# Shaping an antibody Fv against a bacterial DUF433 protein

The target, a bacterial DUF433 domain-containing protein: MELERYFDFLSPDDIRIKGTRVGIETVLDDYLDGSSPEEIAARDRSLSLEQVYATLLYYFHNRAQMDAYLEAWRAYTEAAWQEQERNPSPAVRRLRELKAHSASGVGIPAL

The starting antibody Fv: VH: QVQLVQSGAEVKKPGASVKVSCKASGYTFPRSYFHWVRQAPGQGLEWMGRILYGNGTTKYAPRLQDRVTMTRDTSTSTVYMELSSLRSEDTAVYYCARGRLWAGMDYWGQGTTVTVSS VL: DVVMTQSPLSLPVTLGQPASISCKSSQSLRGLYPASGLHWFQQRPGQSPRRLIYKASERDSGVPDRFSGSGSGTDFTLKISRVEAEDVGVYYCMQEKDYPLTFGQGTRLEIK

In silico complex, binder last:
Amino acid sequence: MELERYFDFLSPDDIRIKGTRVGIETVLDDYLDGSSPEEIAARDRSLSLEQVYATLLYYFHNRAQMDAYLEAWRAYTEAAWQEQERNPSPAVRRLRELKAHSASGVGIPAL
Amino acid sequence: QVQLVQSGAEVKKPGASVKVSCKASGYTFPRSYFHWVRQAPGQGLEWMGRILYGNGTTKYAPRLQDRVTMTRDTSTSTVYMELSSLRSEDTAVYYCARGRLWAGMDYWGQGTTVTVSS
Amino acid sequence: DVVMTQSPLSLPVTLGQPASISCKSSQSLRGLYPASGLHWFQQRPGQSPRRLIYKASERDSGVPDRFSGSGSGTDFTLKISRVEAEDVGVYYCMQEKDYPLTFGQGTRLEIK
């Protein structure tokens, strides 16, 4: 159990970095989007560089299963984004209103 | 508790198509997989494919991939399996089953008998 | 395709006696996490399959503790410590490591 000791296996589709609340999908998505391991660790102080590299090694060693893991996570994320588009939070609605006023003219509406 | 309720029995001629529905009674999480498994009379279980509920992506058994289509409708919590160009060897009970990744199928529908007779 | 081979295919057992079913895979089922991608299902006469054991050794909710699963890699075993009349049926193993998912041939358990 050498590499696996870096993780908490809460369920087959929910694997987290031990001692943190960070899911491995977060690190992997950042890496696949082009971030270096060093950039990923710098952005999240709860993560050590060792933990980030362990996550990447686990990904590459288990490529087929990890691709399935990420597919399921992305299906969750897609559903959450679709719900937000139908029922935006108050904060998202306000941001959209501010952007609409900026595009149409000078100044943001007085609150 | 989740229940999977399938559409009723079908009798088809060779060359026709059949579409079986499977409705889930509770909330369906986006990371749920719905599998279709068939069982010919007196035979074992054959996995046909699965659909990932949240985004509709599919994986089919290679033997069936040219004839099977799986879809889902999230507004009705229903998944569908359509099998085309039916043959007599497609006579079977067709099951839908739900599961999360690498946990197998924790809930099974009641089965739908499809009979293909010439 | 991963071939799953069960033995025996027919298993007559006396009530109250133990039963053991073997499942062997044509390739290792070691997966992403420590548990194996091997699951056991029970199909009672005239019923849909039911999950008994998942990830080689995890008993499903409502499954009696007389059922246990063990094994890793290519060799897996389902054990029933004391067979009861309600245990009659066909038992299938299934691998969830590589597509297509594949089942063993089934083991028919009956009371003699």

The site is largely helical. A stretch from target Gln65 to Ala79 mixes small side chains (Ala68, Ala72, Ala75) with aromatic ones (Tyr69, Trp73, Tyr76) and acidic ones (Glu71, Glu78). Target Tyr58 and Asn62 also belong to the site, as does an N-terminal region that includes Glu4, the strand residues Phe9 and Ile15, and a loop carrying Pro12 and Asp13.

Antibody residues are labelled heavy or light, and numbering runs sequentially along each chain. Every complex described here is a computed model, and every outcome is a prediction drawn from such models, not a measurement. Each candidate carries one or more swaps and is compared with the reference, the best design so far. At first that is the starting Fv, which cannot be placed on the target with confidence.

## The heavy-chain loops and CDR-L1

Heavy Leu52→Asn, in CDR-H2, comes out behind the reference in the prediction. The swap replaces a hydrophobic side chain with a polar amide of similar size. The position may prefer a nonpolar residue, but neither design has a reliable binding geometry in which to check that. Leucine stays.

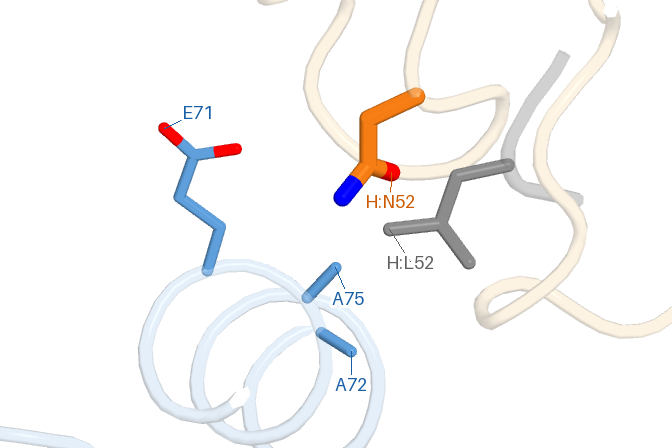
Heavy Leu52→Asn, with the old side chain in gray, the new one in orange, and target Glu71, Ala72 and Ala75 in blue. In every panel, a dashed line is a polar contact in that particular model; the discussion ignores those that don't recur across predictions.

The pair heavy Pro30→Thr + light Tyr33→Phe is expected to reduce affinity. Threonine relaxes the backbone restraint that proline places on CDR-H1, while phenylalanine keeps the aromatic ring in CDR-L1 and removes only its hydroxyl. The Fv still has no settled position on the target, and the effects of the swaps cannot be separated. Neither is kept.

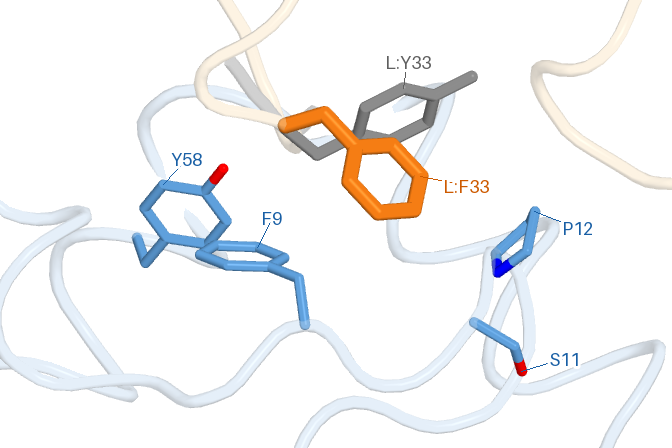
Light Tyr33→Phe, shown with target Phe9, Ser11, Pro12 and Tyr58.

Heavy Gly54→Phe is predicted to destabilize the complex and is set aside. Glycine permits backbone angles that other residues adopt poorly, so a bulky ring here might strain CDR-H2. That is only an inference from general chemistry, since there are no trustworthy contacts to compare.

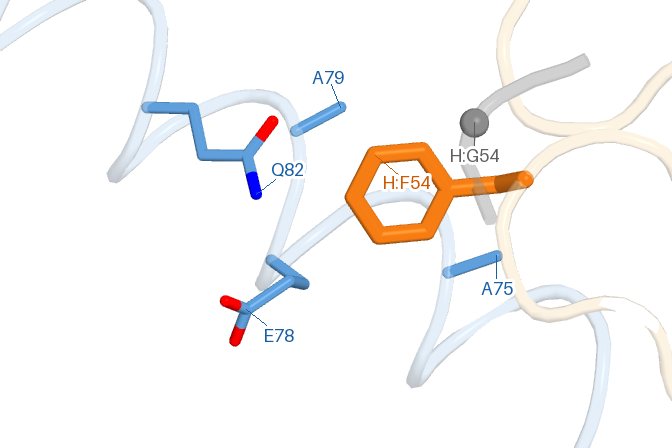
Heavy Gly54→Phe, with target Ala75, Glu78, Ala79 and Gln82.

With heavy Arg100→Ser, the candidate falls behind in the prediction. CDR-H3 gives up a long, positively charged side chain for a short, neutral one. Losing positive charge could matter at a site with several acidic residues, although both models are too uncertain to identify a partner. The arginine is retained.

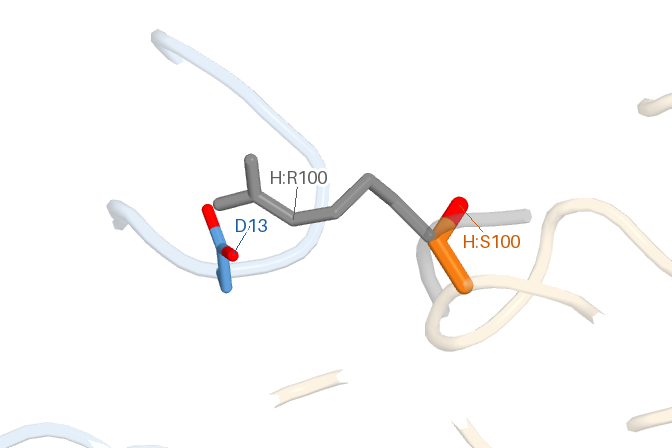
Heavy Arg100→Ser, drawn with target Asp13.

Back in CDR-H2, heavy Leu52→Trp is expected to reduce affinity. Tryptophan is largely hydrophobic but much bigger than leucine. Taken with the asparagine result, this suggests that size and shape matter here as well as polarity, though the binding geometry remains unresolved. The starting Fv is still the reference.

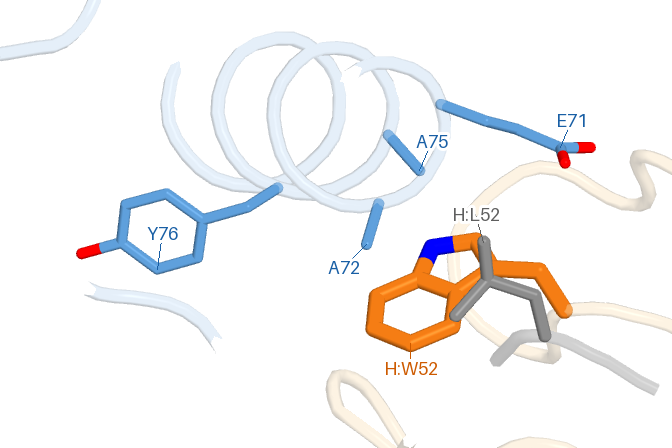
Heavy Leu52→Trp, with target Glu71, Ala72, Ala75 and Tyr76.

Heavy Leu52→Ile + light Tyr33→Ala comes out far ahead in the prediction. The Fv now takes up a well-defined position, with heavy Ile52 resting against target Glu71 and Ala75, one helical turn apart, and light Ala33 against target Phe9.

Isoleucine keeps leucine's volume and hydrophobicity but branches closer to the backbone, which may fit the helix surface better. In CDR-L1, cutting the ring back to a methyl group may remove an obstruction that phenylalanine would have left in place. Either swap, or both, could account for the gain. They go forward together in the new reference.

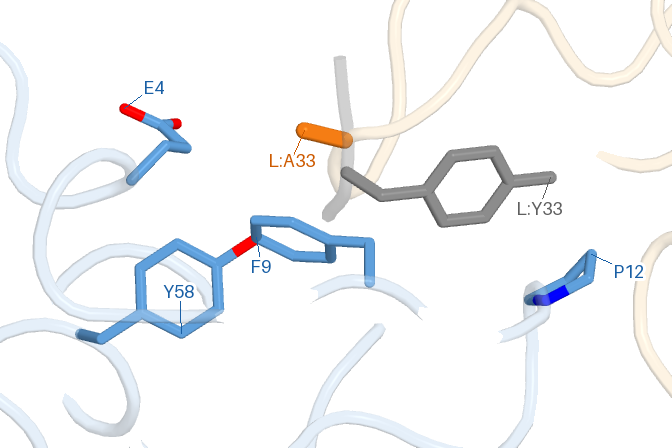
Light Tyr33→Ala, with target Glu4, Phe9, Pro12 and Tyr58.

At the same CDR-L1 position, light Ala33→Gly is predicted to stabilize the complex. Alanine's contact with target Phe9 gives way to hydrogen bonds from the glycine backbone to target Glu4 and Tyr58. A plausible reading is that, without a side chain, the loop can approach more closely or turn its peptide groups toward these polar partners. This candidate becomes the reference.

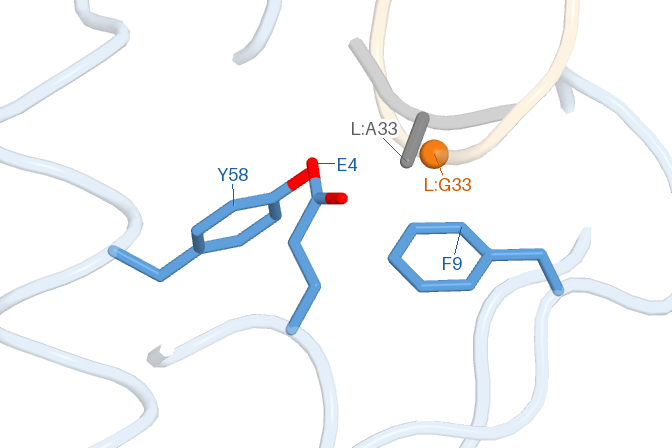
Light Ala33→Gly, shown with target Glu4, Phe9 and Tyr58.

## The CDR3 loops and target Asp13

Heavy Arg100→Glu + light Tyr99→Leu is expected to reduce affinity sharply. In the reference, heavy Arg100 forms a salt bridge with target Asp13, and glutamate puts a negative charge beside that same carboxylate. Light Lys55, in CDR-L2, also loses its contact with the adjacent target Pro12.

Light position 99, in CDR-L3, makes no consistent contact with the target as either tyrosine or leucine. Turning attraction into repulsion is therefore the likelier cause, and a need for positive charge would fit the earlier serine result too. An indirect effect of the light-chain swap cannot be excluded, and both are dropped.

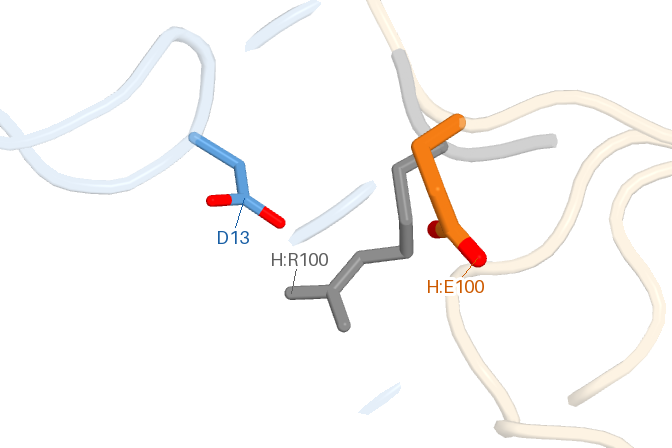
Heavy Arg100→Glu, drawn with target Asp13.

## CDR-H2 along the target helix

The prediction puts heavy Asn55→Ile behind the reference. Asparagine lies against target Ala75 and Glu78 and hydrogen-bonds to the glutamate. Isoleucine preserves the packing, but its side chain cannot make that bond. The neighbours shift as well: heavy Ile52 loses target Ala75, and heavy Thr57 trades its packing against target Glu71 for a hydrogen bond. That new bond apparently does not repay the losses, so asparagine stays.

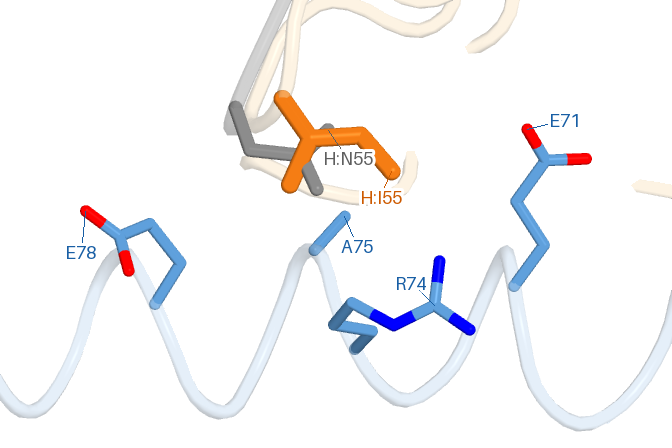
Heavy Asn55→Ile, with target Glu71, Arg74, Ala75 and Glu78.

Further along the loop, heavy Thr57→His is predicted to destabilize the complex. Threonine sits against target Glu71, whereas histidine only grazes target Glu71 and Glu78. Once again heavy Ile52 parts from target Ala75. The larger ring probably fits the space less well and disturbs how CDR-H2 lies on the helix. The reference is unchanged.

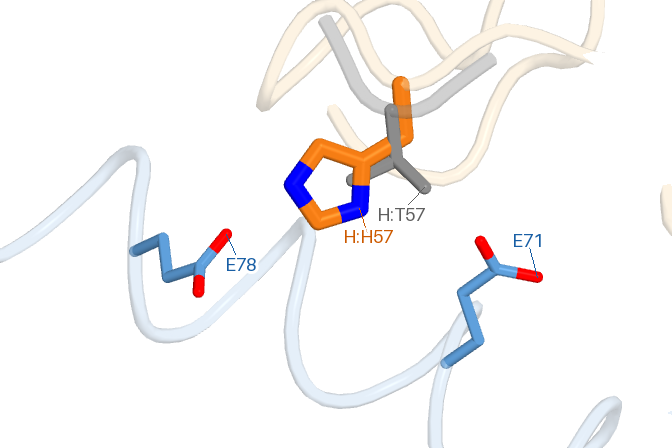
Heavy Thr57→His, shown with target Glu71 and Glu78.

## Between the target helix and the N-terminal region

Heavy Arg31→Asn, in CDR-H1, is expected to reduce affinity. Arginine links separate parts of the site: it lies along target Ala72, Trp73 and Tyr76, forms a salt bridge with target Asp13, and hydrogen-bonds to that residue's backbone. Asparagine retains only the contact with target Tyr76. It lacks the charge and seems too short to span the gap, and the swap is not kept.

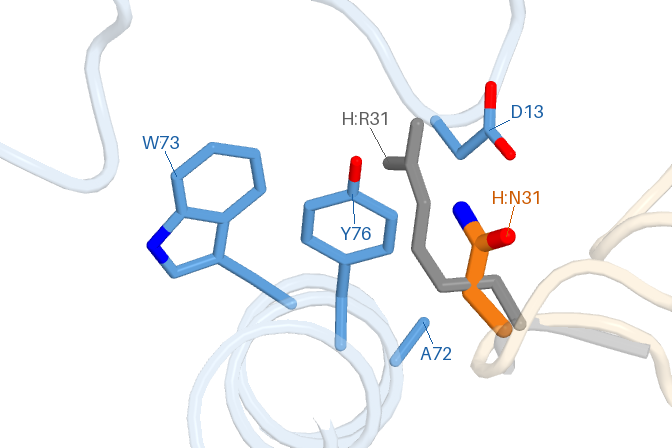
Heavy Arg31→Asn, with target Asp13, Ala72, Trp73 and Tyr76.

The candidate with heavy Trp102→Pro + light Gly33→Lys comes out far behind in the prediction. In the reference, heavy Trp102 of CDR-H3 leans on target Pro12 and Gln65, and the light Gly33 backbone bonds to target Glu4 and Tyr58. After the swaps, the Fv can no longer be placed reliably, so there are no new contacts to read.

Proline removes a broad aromatic surface and restricts the backbone, while lysine restores bulk where a minimal residue seems preferred. Either could be disruptive, and this candidate does not distinguish between them. Both are discarded.

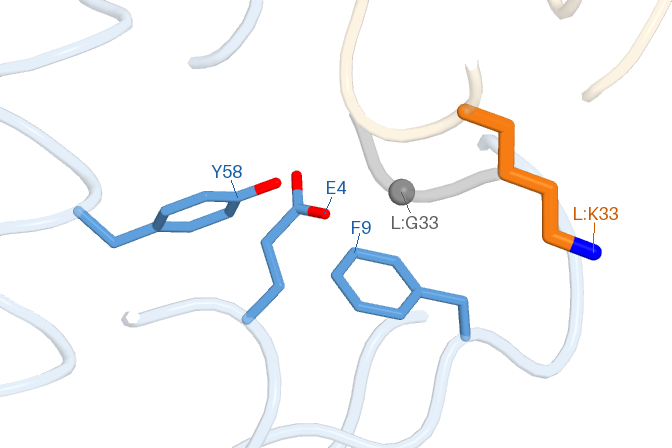
Light Gly33→Lys, with the variant laid onto the earlier design's pose and target Glu4, Phe9 and Tyr58 drawn.

Heavy Arg31→Val is predicted to destabilize the complex. Like asparagine, valine touches only target Tyr76, giving up arginine's interactions with target Asp13, Ala72 and Trp73. Elsewhere, heavy Tyr33 loses contact with target Ala72, and light Lys55 with target Pro12. A short side chain appears insufficient here whether it is polar or hydrophobic, and the reference stands.

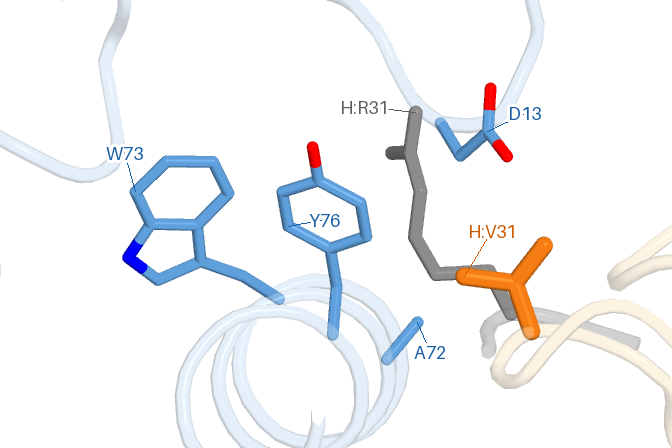
Heavy Arg31→Val, shown with target Asp13, Ala72, Trp73 and Tyr76.

Heavy Arg31→Lys is expected to enhance affinity. Lysine reproduces arginine's salt bridge with target Asp13, the hydrogen bond to its backbone, and the packing along target Ala72, Trp73 and Tyr76. Nearby, heavy Phe29 gains a contact with target Tyr76.

The preserved interactions support the idea that this position needs both reach and positive charge, but they do not explain lysine's advantage. Perhaps its smaller charged tip lets CDR-H1 settle so that the phenylalanine can engage. The swap is carried forward.

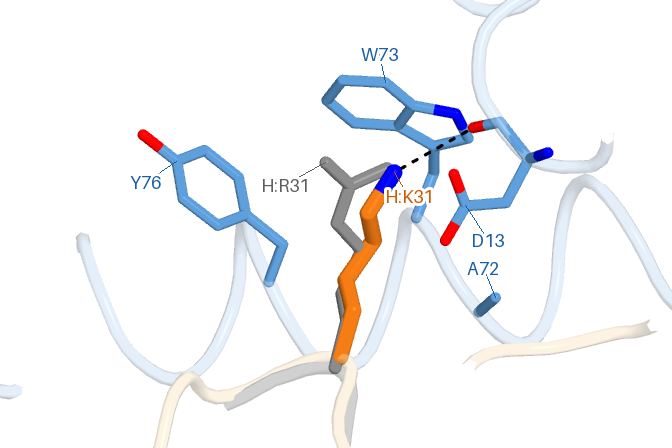
Heavy Arg31→Lys, drawn with target Asp13, Ala72, Trp73 and Tyr76.

## The whole interface

The best design of the run: VH: QVQLVQSGAEVKKPGASVKVSCKASGYTFPKSYFHWVRQAPGQGLEWMGRIIYGNGTTKYAPRLQDRVTMTRDTSTSTVYMELSSLRSEDTAVYYCARGRLWAGMDYWGQGTTVTVSS VL: DVVMTQSPLSLPVTLGQPASISCKSSQSLRGLGPASGLHWFQQRPGQSPRRLIYKASERDSGVPDRFSGSGSGTDFTLKISRVEAEDVGVYYCMQEKDYPLTFGQGTRLEIK

It differs from the start by heavy Arg31→Lys + heavy Leu52→Ile + light Tyr33→Gly. It comes out far ahead of the starting Fv in the prediction, and its interface is modelled with confidence.

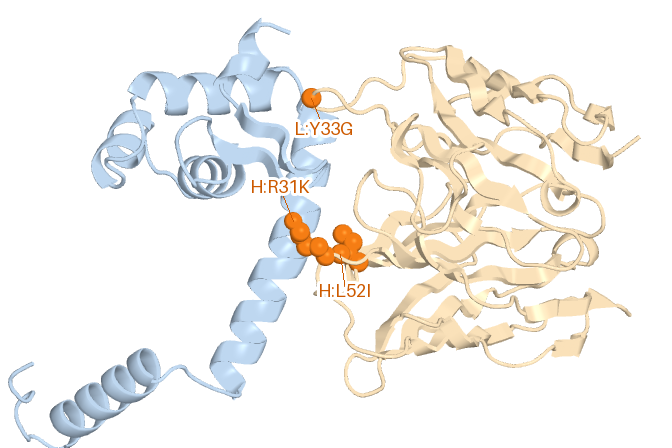
The whole final complex, with the target in pale blue, the Fv in pale orange, and the side chains that differ from the start as orange spheres.

Around target Asp13, the predictions favor long, positively charged side chains. Heavy Lys31 and Arg100 both form salt bridges there, and lysine is preferred to arginine at heavy position 31. Heavy Phe29, Pro30 and Lys31 gather around target Tyr76, while heavy Tyr33 covers target Ala72.

Along target Glu71, Ala75 and Glu78, they favor compact residues of mixed character: an aliphatic side chain at heavy 52, a hydrogen-bonding asparagine at heavy 55, and threonine at heavy 57. Isoleucine's own contribution remains uncertain because it arrived with another swap. Heavy Arg50, which no candidate varies, adds a salt bridge to target Glu71.

At light position 33, they favor glycine, whose backbone bonds to target Glu4 in the final model. Hydrophobic contacts flank it, with light Pro34 on target Phe9 and light Leu32 among target Ile15, Tyr58, Asn62, Gln65 and Met66. From CDR-H3, heavy Leu101 meets target Ala68, and heavy Trp102 spreads over target Pro12, Gln65, Ala68 and Tyr69. None of these hydrophobic residues is tested alone, so their importance is inferred mainly from the model.

The predictions argue against short or acidic side chains facing target Asp13, bulk at light 33, large rings at heavy 52, 54 or 57, and loss of the hydrogen bond to target Glu78. They favor a binder that reaches the aspartate with positive charge, lies snugly along the helix, and brings the CDR-L1 backbone close to the target.